The binder covers a largely helical face of the transcription antitermination protein NusB from Carnobacteriaceae. Small hydrophobic patches on this face lie among polar and charged side chains, with loops at the edges.

The target's sequence: MSLSPLLNRHQIREKALQAIFQIRSNPELERDEAIKMALLSDLEDTDEQAALPNEPYLRNLVDGVLDNESAINEAFKPYLKKFKLERLAKADVIILQMATYEMVFANNEEVPQAVALNEAIELAKKYCEDSSRKFINGVLSNLMKEAKNLND

The starting binder, a minibinder of 82 residues: QSEREIREAFEREFERILEEKNRILDALDEDDDDDDDDEYGGDSEDFELLDAFRAEGRREAFERIAARFGEEAAQRIYDRLV

Predicted complex (target, then binder):
């Protein structure tokens, strides 16, 4: 049965993080393959032939981050303060980029900015060093203040 | 009740949680920013308390919204946000 439950948005964000991480670790990996690999990572081998769930929001996140990376980086870079973007851990950067995409560049009202920030912290709790959570919170909190002003 | 109303209710609750969290962090950091030499903040005990605060706040927010809009509608929208 390709009747696995649809992913909730937190799970979709986890899959997006995994896919982007793989793309940046393996620059020749195609996006479609990275997304497929992330979706398959939870399936048993006997389920490989089952239809993968159609998760439009997963593709939206992955494409949104990768297609807008330079603009996304410019949006949160001022709040990195003393830290340089290229010296941050890879997972930290991806979480910042995904949250910034949802707060500023996703041109719909489906994900409120406060929700996007909270979800970034939940991802950091699972995928980042403990010290990264306060750093990510600080960057995104300041961005949220400015994004409300810009998106009026 | 429209999906938009429920989404906006969750937004207000999550904003409240974040504002209180940031107020707590500010109180813990009463010294000005006299260069902690670029260290990430807080020790692990502070983050454990903040994690527990956020988990309780999220649960209470869900319960308030479910009481107002019905549990099934609140859960559907919650799962599409969180």
């Amino acid at each position: 049965m390709s009747l696995s439950p649809l992913l909730n948005r937190h799970q979709i964000r986890e899959k997006a993080l995994q896919a982007i991480f793989q793309i940046r670790s393996n620059p020749e990996l195609e996006r479609d393959e990275a997304i497929k690999m992330a979706l398959l990572s939870d399936l048993e081998d006997t389920d490989e032939q089952a239809a993968l769930p159609n998760e439009p929001y997963l593709r939206n996140l992955v494409d949104g981050v990768l297609d807008n990376e330079s603009a996304i980086n410019e949006a949160f870079k001022p709040y990195l303060k003393k830290f340089k973007l290229e010296r941050l851990a890879k997972a930290d950067v991806i979480i910042l980029q995904m949250a910034t995409y949802e707060m500023v560049f996703a041109n719909n009202e489906e994900v409120p900015q406060a929700v996007a920030l909270n979800e970034a912290i939940e991802l950091a709790k699972k995928y980042c060093e403990d010290s990264s959570r306060k750093f990510i919170n600080g960057v995104l909190s300041n961005l949220m203040k400015e994004a409300k002003n810009l998106n009026d | 009740q429209s999906e938009r109303e429920i989404r906006e209710a969750f937004e207000r609750e999550f904003e409240r949680i974040l504002e209180e969290k940031n107020r707590i962090l500010d109180a813990l950091d009463e010294d000005d920013d006299d260069d902690d030499d670029d260290e990430y903040g807080g020790d692990s005990e502070d983050f454990e308390l903040l994690d527990a605060f956020r988990a309780e706040g999220r649960r209470e927010a869900f319960e308030r919204i479910a009481a107002r809009f019905g549990e099934e509608a609140a859960q559907r929208i919650y799962d599409r946000l969180v």

Every structure here, and every gain, loss or tie, is a computed estimate rather than a measurement. Each mutant is made from the baseline, the best design so far, and compared with it. All mutations are in the binder.

## R7Y + R80K

How does the R7Y + R80K mutant bind compared with the baseline? It is predicted to bind more tightly. In the binder's first helix, Arg7 lies against target Glu110 and Pro112. Tyr7 keeps the proline contact and adds a hydrogen bond to the backbone of target Glu109, plausibly because tyrosine offers both a flat ring and a hydroxyl. In the third helix, Lys80 keeps the backbone hydrogen bond that Arg80 makes to target Arg9. This mutant alone cannot divide the credit, and both mutations enter the baseline.

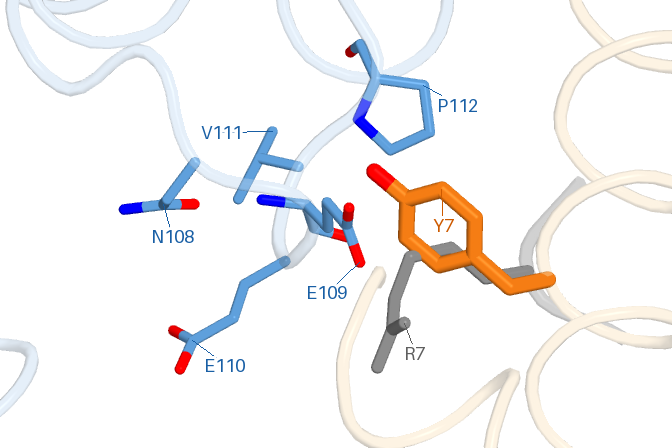
R7Y near target Glu109, Glu110 and Pro112, with the old side chain gray, the new one orange and target residues blue. Each close-up shows one of several predicted models, with close polar atoms joined by dashes; only those that persist from model to model count as bonds in the text.

## N22S

Is binding impaired by N22S? Yes, severely, according to the prediction. Asn22, in the binder's first helix, hydrogen-bonds to target Asn137. With serine there, the binder cannot be placed reliably on the target. Serine is polar too, but may be too short to replace the amide.

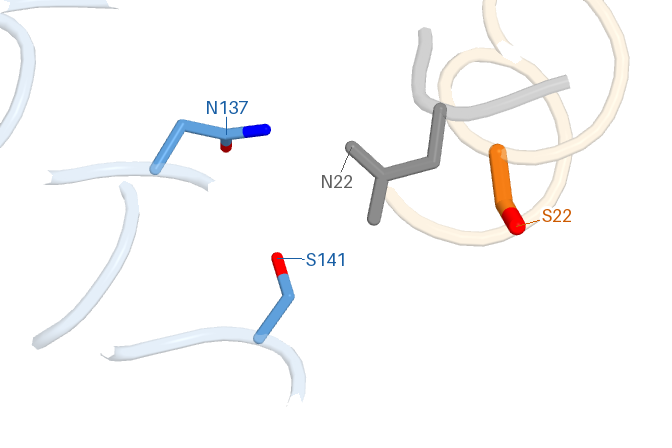
N22S beside target Asn137 and Ser141.

## L25F

Can the L25F mutant out-bind the baseline? No, the prediction is roughly a tie. Leu25, in the binder's first helix, only grazes target Asn137, whereas Phe25 rests against both Asn137 and Lys134. A larger hydrophobic group seems to earn little beside these polar residues, and Leu25 stays.

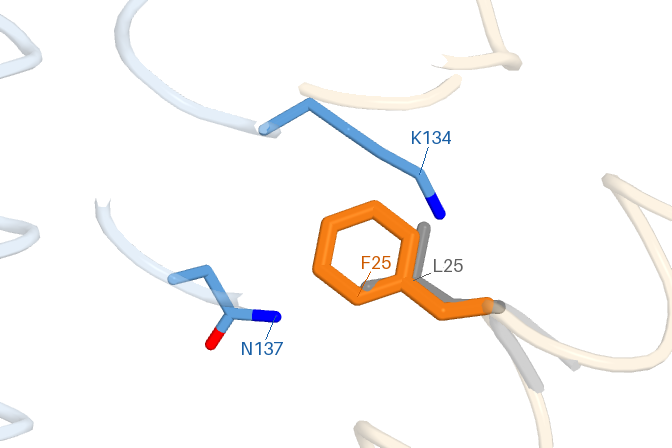
L25F beside target Lys134 and Asn137.

## N22V

What happens to affinity when N22V is introduced? Predicted affinity falls sharply, and no dependable arrangement of the complex emerges. Valine's side chain cannot make the hydrogen bond from binder Asn22 to target Asn137. Since serine also fares badly, the position probably needs asparagine's reach as well as its polarity.

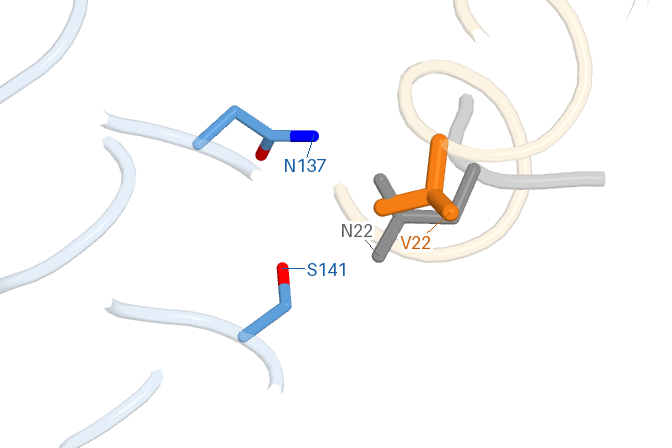
N22V beside target Asn137 and Ser141.

## R54L + L81R

How does the R54L + L81R mutant compare with the baseline? It is expected to bind far more weakly. Arg54, in the binder's second helix, hydrogen-bonds to target Asn118, touches Ile121 and forms a salt bridge with Glu122. Binder Leu81, in the third helix, sits against target Pro112 and Val115. The mutant's placement is too uncertain to read contacts from. Removing a polar group at one site and putting a charge on a hydrophobic patch at the other could each be costly.

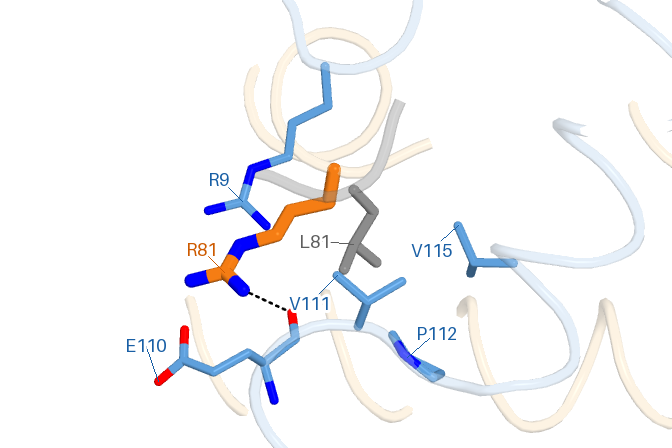
L81R near target Glu110, Val111, Pro112 and Val115.

## D38E + Y40F

Is binding impaired by D38E + Y40F? Yes, it is predicted to weaken. Both positions lie in the binder's long acidic loop, where Asp38 brushes target Phe83 and Tyr40 leans on target Phe135. The mutations add a methylene and remove a hydroxyl, and even these modest changes leave the binder's position in doubt. The contacts do not show which is responsible.

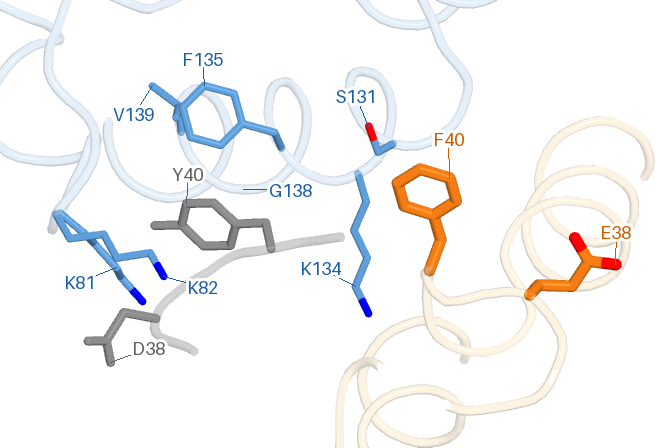
Y40F and D38E, with the mutant laid onto the earlier design's pose, near target Lys82, Lys134 and Phe135.

## D38S + L81Y

Can the D38S + L81Y mutant out-bind the baseline? No, it falls far short in the prediction, with no trustworthy model of the complex. Serine removes a charge from the binder's loop, where Asp38 has only a glancing contact with target Phe83. Tyrosine puts a larger ring where binder Leu81 meets target Pro112 and Val115. Made together, neither mutation can be blamed individually.

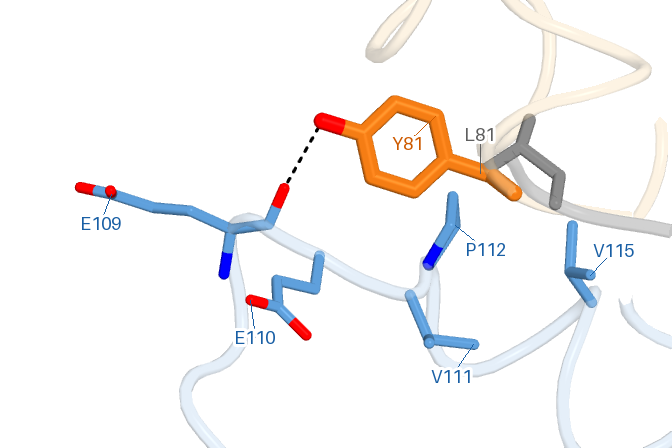
L81Y near target Glu110, Val111, Pro112 and Val115.

## G42W + V82S

What happens to affinity with G42W + V82S? Computed affinity drops steeply, and the binder finds no well-defined position. Gly42, in the binder's long loop, is just within reach of target Lys134. The binder's terminal Val82 makes a backbone-to-backbone hydrogen bond with target His10 and touches Glu119. Tryptophan may crowd or restrict the loop, and serine gives up nonpolar surface, but their effects are not separated.

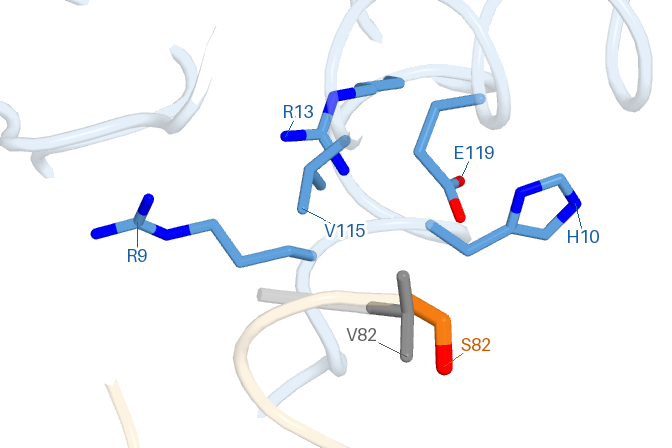
V82S near target His10, Arg13 and Glu119.

## F47D

How does the F47D mutant bind relative to the baseline? It is modelled as binding more weakly. Phe47, in the binder's second helix, lies against target Arg133 and Lys134. Asp47 instead touches target Asp130 and Ser131 and hydrogen-bonds to the Ser131 backbone, while binder Arg54 loses its salt bridge with target Glu122. The new bond probably cannot make up for losing the ring and placing one carboxylate near another.

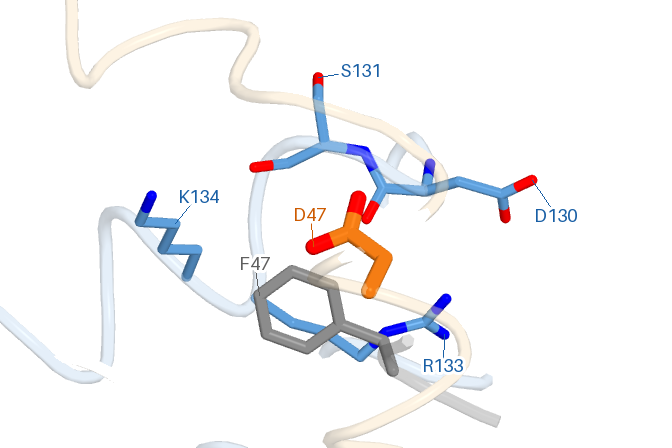
F47D among target Asp130, Ser131, Arg133 and Lys134.

## R54Q

Is binding impaired by R54Q? Not at all; it is predicted to improve. Like Arg54, binder Gln54 hydrogen-bonds to target Asn118 and touches Ile121, but it meets Glu122 with a hydrogen bond in place of a salt bridge. Binder Arg58 also gains a salt bridge with target Glu119. A neutral amide may suit this mixed surface better, especially as Arg54 sits near the like-charged target Arg133 in the starting design. R54Q joins the baseline.

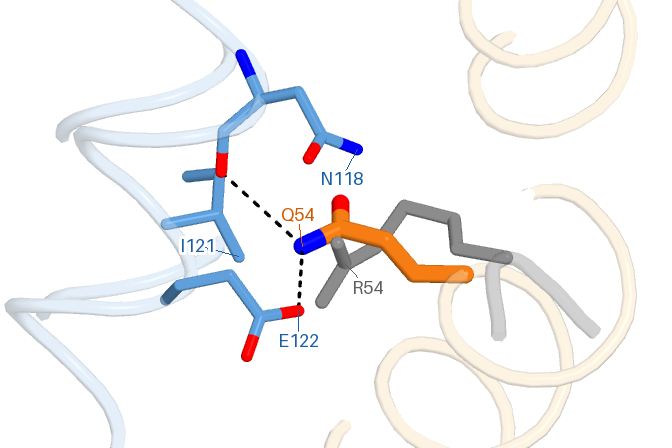
R54Q beside target Asn118, Ile121 and Glu122.

## D51Y

Can the D51Y mutant out-bind the baseline? No, it is predicted to be much weaker. Asp51, in the binder's second helix, touches target Lys125 and forms a salt bridge with Arg133. Tyr51 contacts both, reaches target Ile121 and hydrogen-bonds to Arg133, but it carries no charge. Between two basic residues, a carboxylate appears to be worth more than added surface.

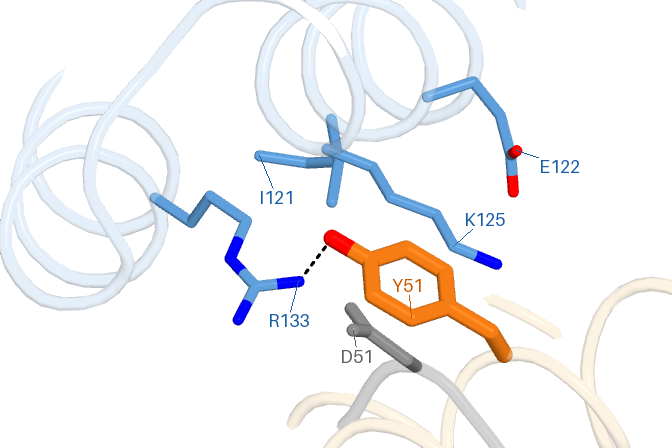
D51Y among target Ile121, Lys125 and Arg133.

## K80R

What happens to affinity when K80R restores the original arginine? Predicted affinity holds about steady. Either binder residue hydrogen-bonds to target Arg9 through the backbone, which may explain why the swap matters little. This suggests that R7Y supplies the gain in the first mutant, although the baseline has since changed. Lys80 stays.

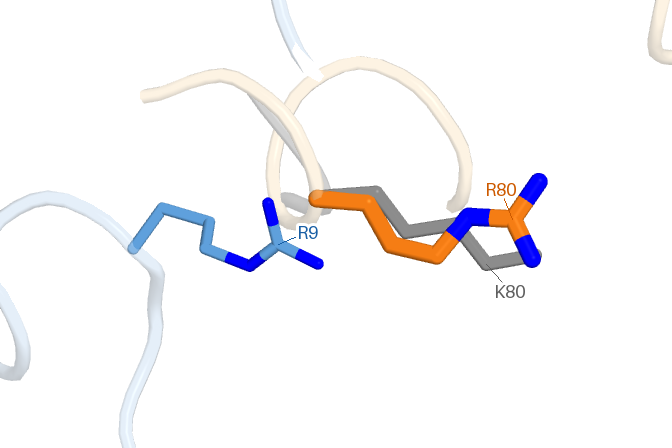
K80R beside target Arg9.

## L18Y

How does the L18Y mutant bind compared with the baseline? It is expected to bind more weakly. Leu18, in the binder's first helix, nestles against target Leu117 and Met144. Tyr18 keeps these contacts and adds target Ala114 and Ser141. However, binder Phe14 loses touch with Ala114, Asn22 loses its hydrogen bond to target Asn137, and Asp29 loses its salt bridge with target Lys134. The larger ring may push the helix out of position.

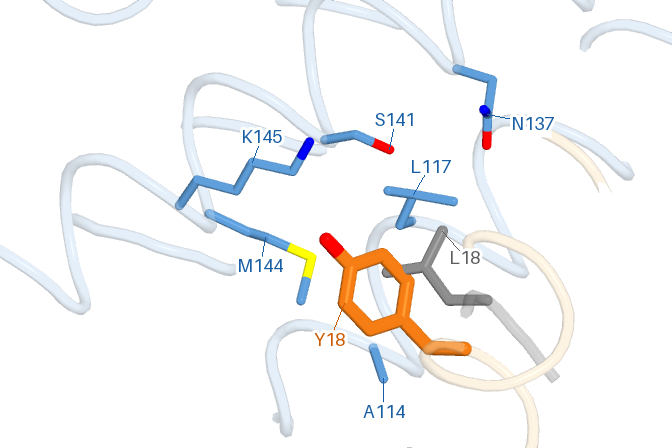
L18Y among target Ala114, Leu117, Ser141 and Met144.

## L81Y

Is binding impaired by L81Y alone? No, it is greatly enhanced in the prediction. In this baseline, binder Leu81 offers only a backbone hydrogen bond to target Arg13. Tyr81 keeps that bond and lies against the target loop of Glu110, Val111 and Pro112, while binder Phe10 gains contact with Pro112 and Val115. This closer fit seems to outweigh the lost salt bridge between binder Arg58 and target Glu122, and L81Y is carried forward.

The poor result for D38S + L81Y may therefore stem from D38S, but that mutant also lacks Gln54, so the background could matter too.

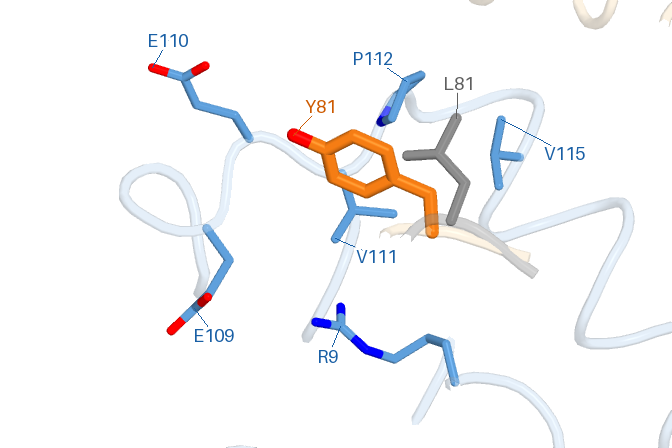
L81Y near target Glu110, Val111, Pro112 and Val115.

## F47Y

Can the F47Y mutant out-bind the baseline? No, the two are computed to be about level. Binder Phe47 now rests on target Asp130 and Ser131, while Tyr47 touches Asp130 and Arg133. The hydroxyl finds no hydrogen bond. Set beside the loss with aspartate, this suggests that the ring is the useful part. Phe47 stays.

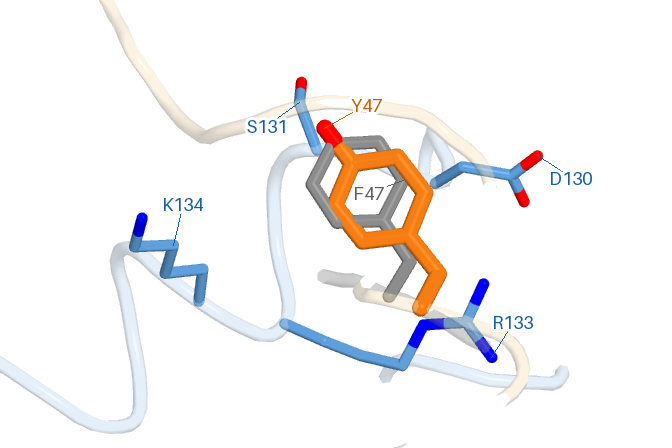
F47Y among target Asp130, Ser131 and Arg133.

## D35E + F47Y

What happens to affinity with D35E + F47Y? Predicted affinity changes little. Asp35, in the binder's long loop, forms a salt bridge with target Lys82, whereas Glu35 has no persistent target contact. Binder Tyr47 touches target Asp130 and Ser131, as phenylalanine does. Since F47Y alone is neutral, this salt bridge looks dispensable, perhaps because binder Asp37 also pairs with Lys82 in the baseline. Neither mutation is kept.

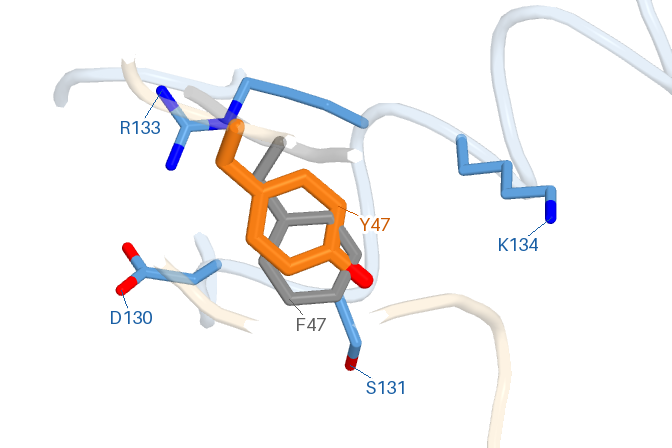
F47Y near target Asp130, Ser131 and Lys134.

## Y7F + E11Y

How does the Y7F + E11Y mutant compare with the baseline? It is predicted to bind far more weakly, and its docking is unresolved. Binder Tyr7 now hydrogen-bonds to the backbone of target Glu110, and both it and binder Glu11 touch target Pro112. Phenylalanine lacks the hydroxyl for that bond, while another ring at position 11 may crowd the loop. Either mutation could account for the loss.

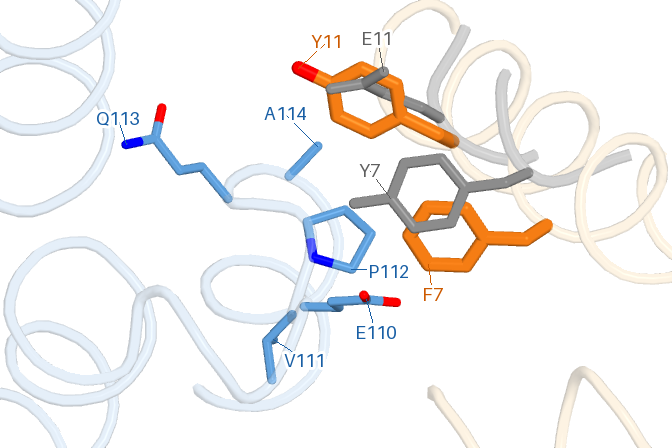
Y7F and E11Y near target Glu110, Val111 and Pro112.

## Q54Y + R58E

Is binding impaired by Q54Y + R58E? Yes, heavily in the prediction, which yields no credible binding geometry. In the binder's second helix, Gln54 hydrogen-bonds to target Asn118 and Glu122, and Arg58 hydrogen-bonds to Asn118 and forms a salt bridge with Glu119. Tyrosine may be too bulky for this network, and glutamate would bring negative charge to an acidic patch. Their separate costs are unknown.

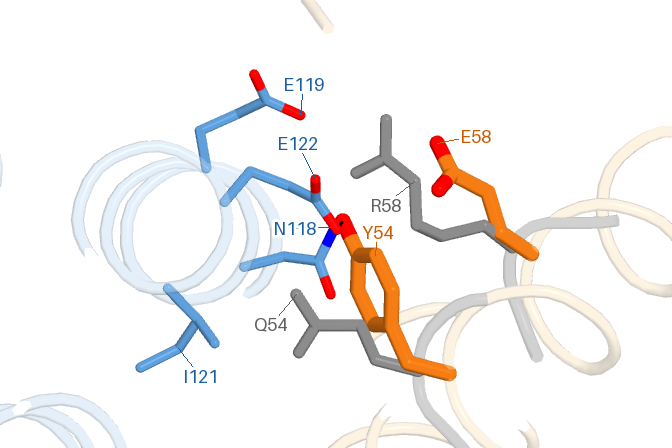
Q54Y and R58E near target Asn118, Glu119 and Glu122.

## The best design

The best design overall carries R7Y + R54Q + R80K + L81Y. It is predicted to bind far more tightly than the starting binder, with a confidently modelled interface.

Its sequence: QSEREIYEAFEREFERILEEKNRILDALDEDDDDDDDDEYGGDSEDFELLDAFQAEGRREAFERIAARFGEEAAQRIYDKYV

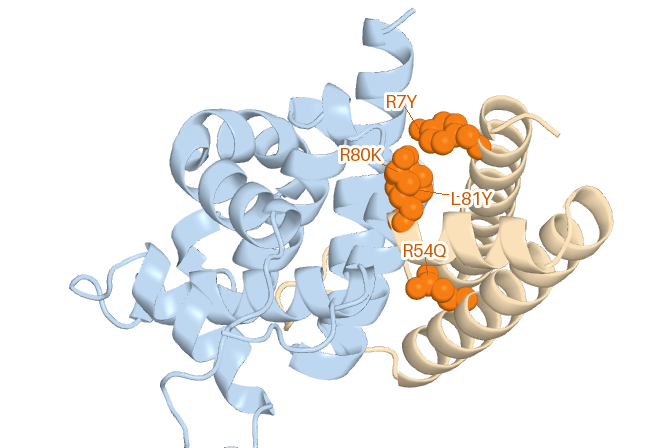
The whole final complex, with the target pale blue, the binder pale orange and side chains that differ from the start as orange spheres.

## What this target wants

The predictions favor aromatic rings around the target loop from Glu110 to Pro112: tyrosine at binder position 81 and, with less direct evidence, tyrosine at 7, where it can hydrogen-bond to the backbone. Binder Phe10 and Phe14 cover the neighboring hydrophobic patch around target Val115. Against target Leu117 and Met144, leucine at 18 is preferred to the bulkier tyrosine.

On the polar surface, the predictions favor amides at binder positions 22 and 54, with asparagine facing target Asn137 and glutamine facing Asn118 and Glu122. They favor aspartate at 51, by target Lys125 and Arg133, and either phenylalanine or tyrosine at 47. Arginine at 58 complements target Glu119, although it is never changed alone. The binder's last three residues hold target Arg9, His10 and Arg13 through backbone hydrogen bonds, and position 80 accepts lysine or arginine.

The models argue against serine or valine at binder position 22, aspartate at 47, and tyrosine at 18 or 51. They also suggest caution at loop positions 38 to 42, though that evidence comes only from paired mutations. Extra bulk is favored where it finds free surface, and disfavored where it costs the Asn137 hydrogen bond or the Arg133 salt bridge on the target.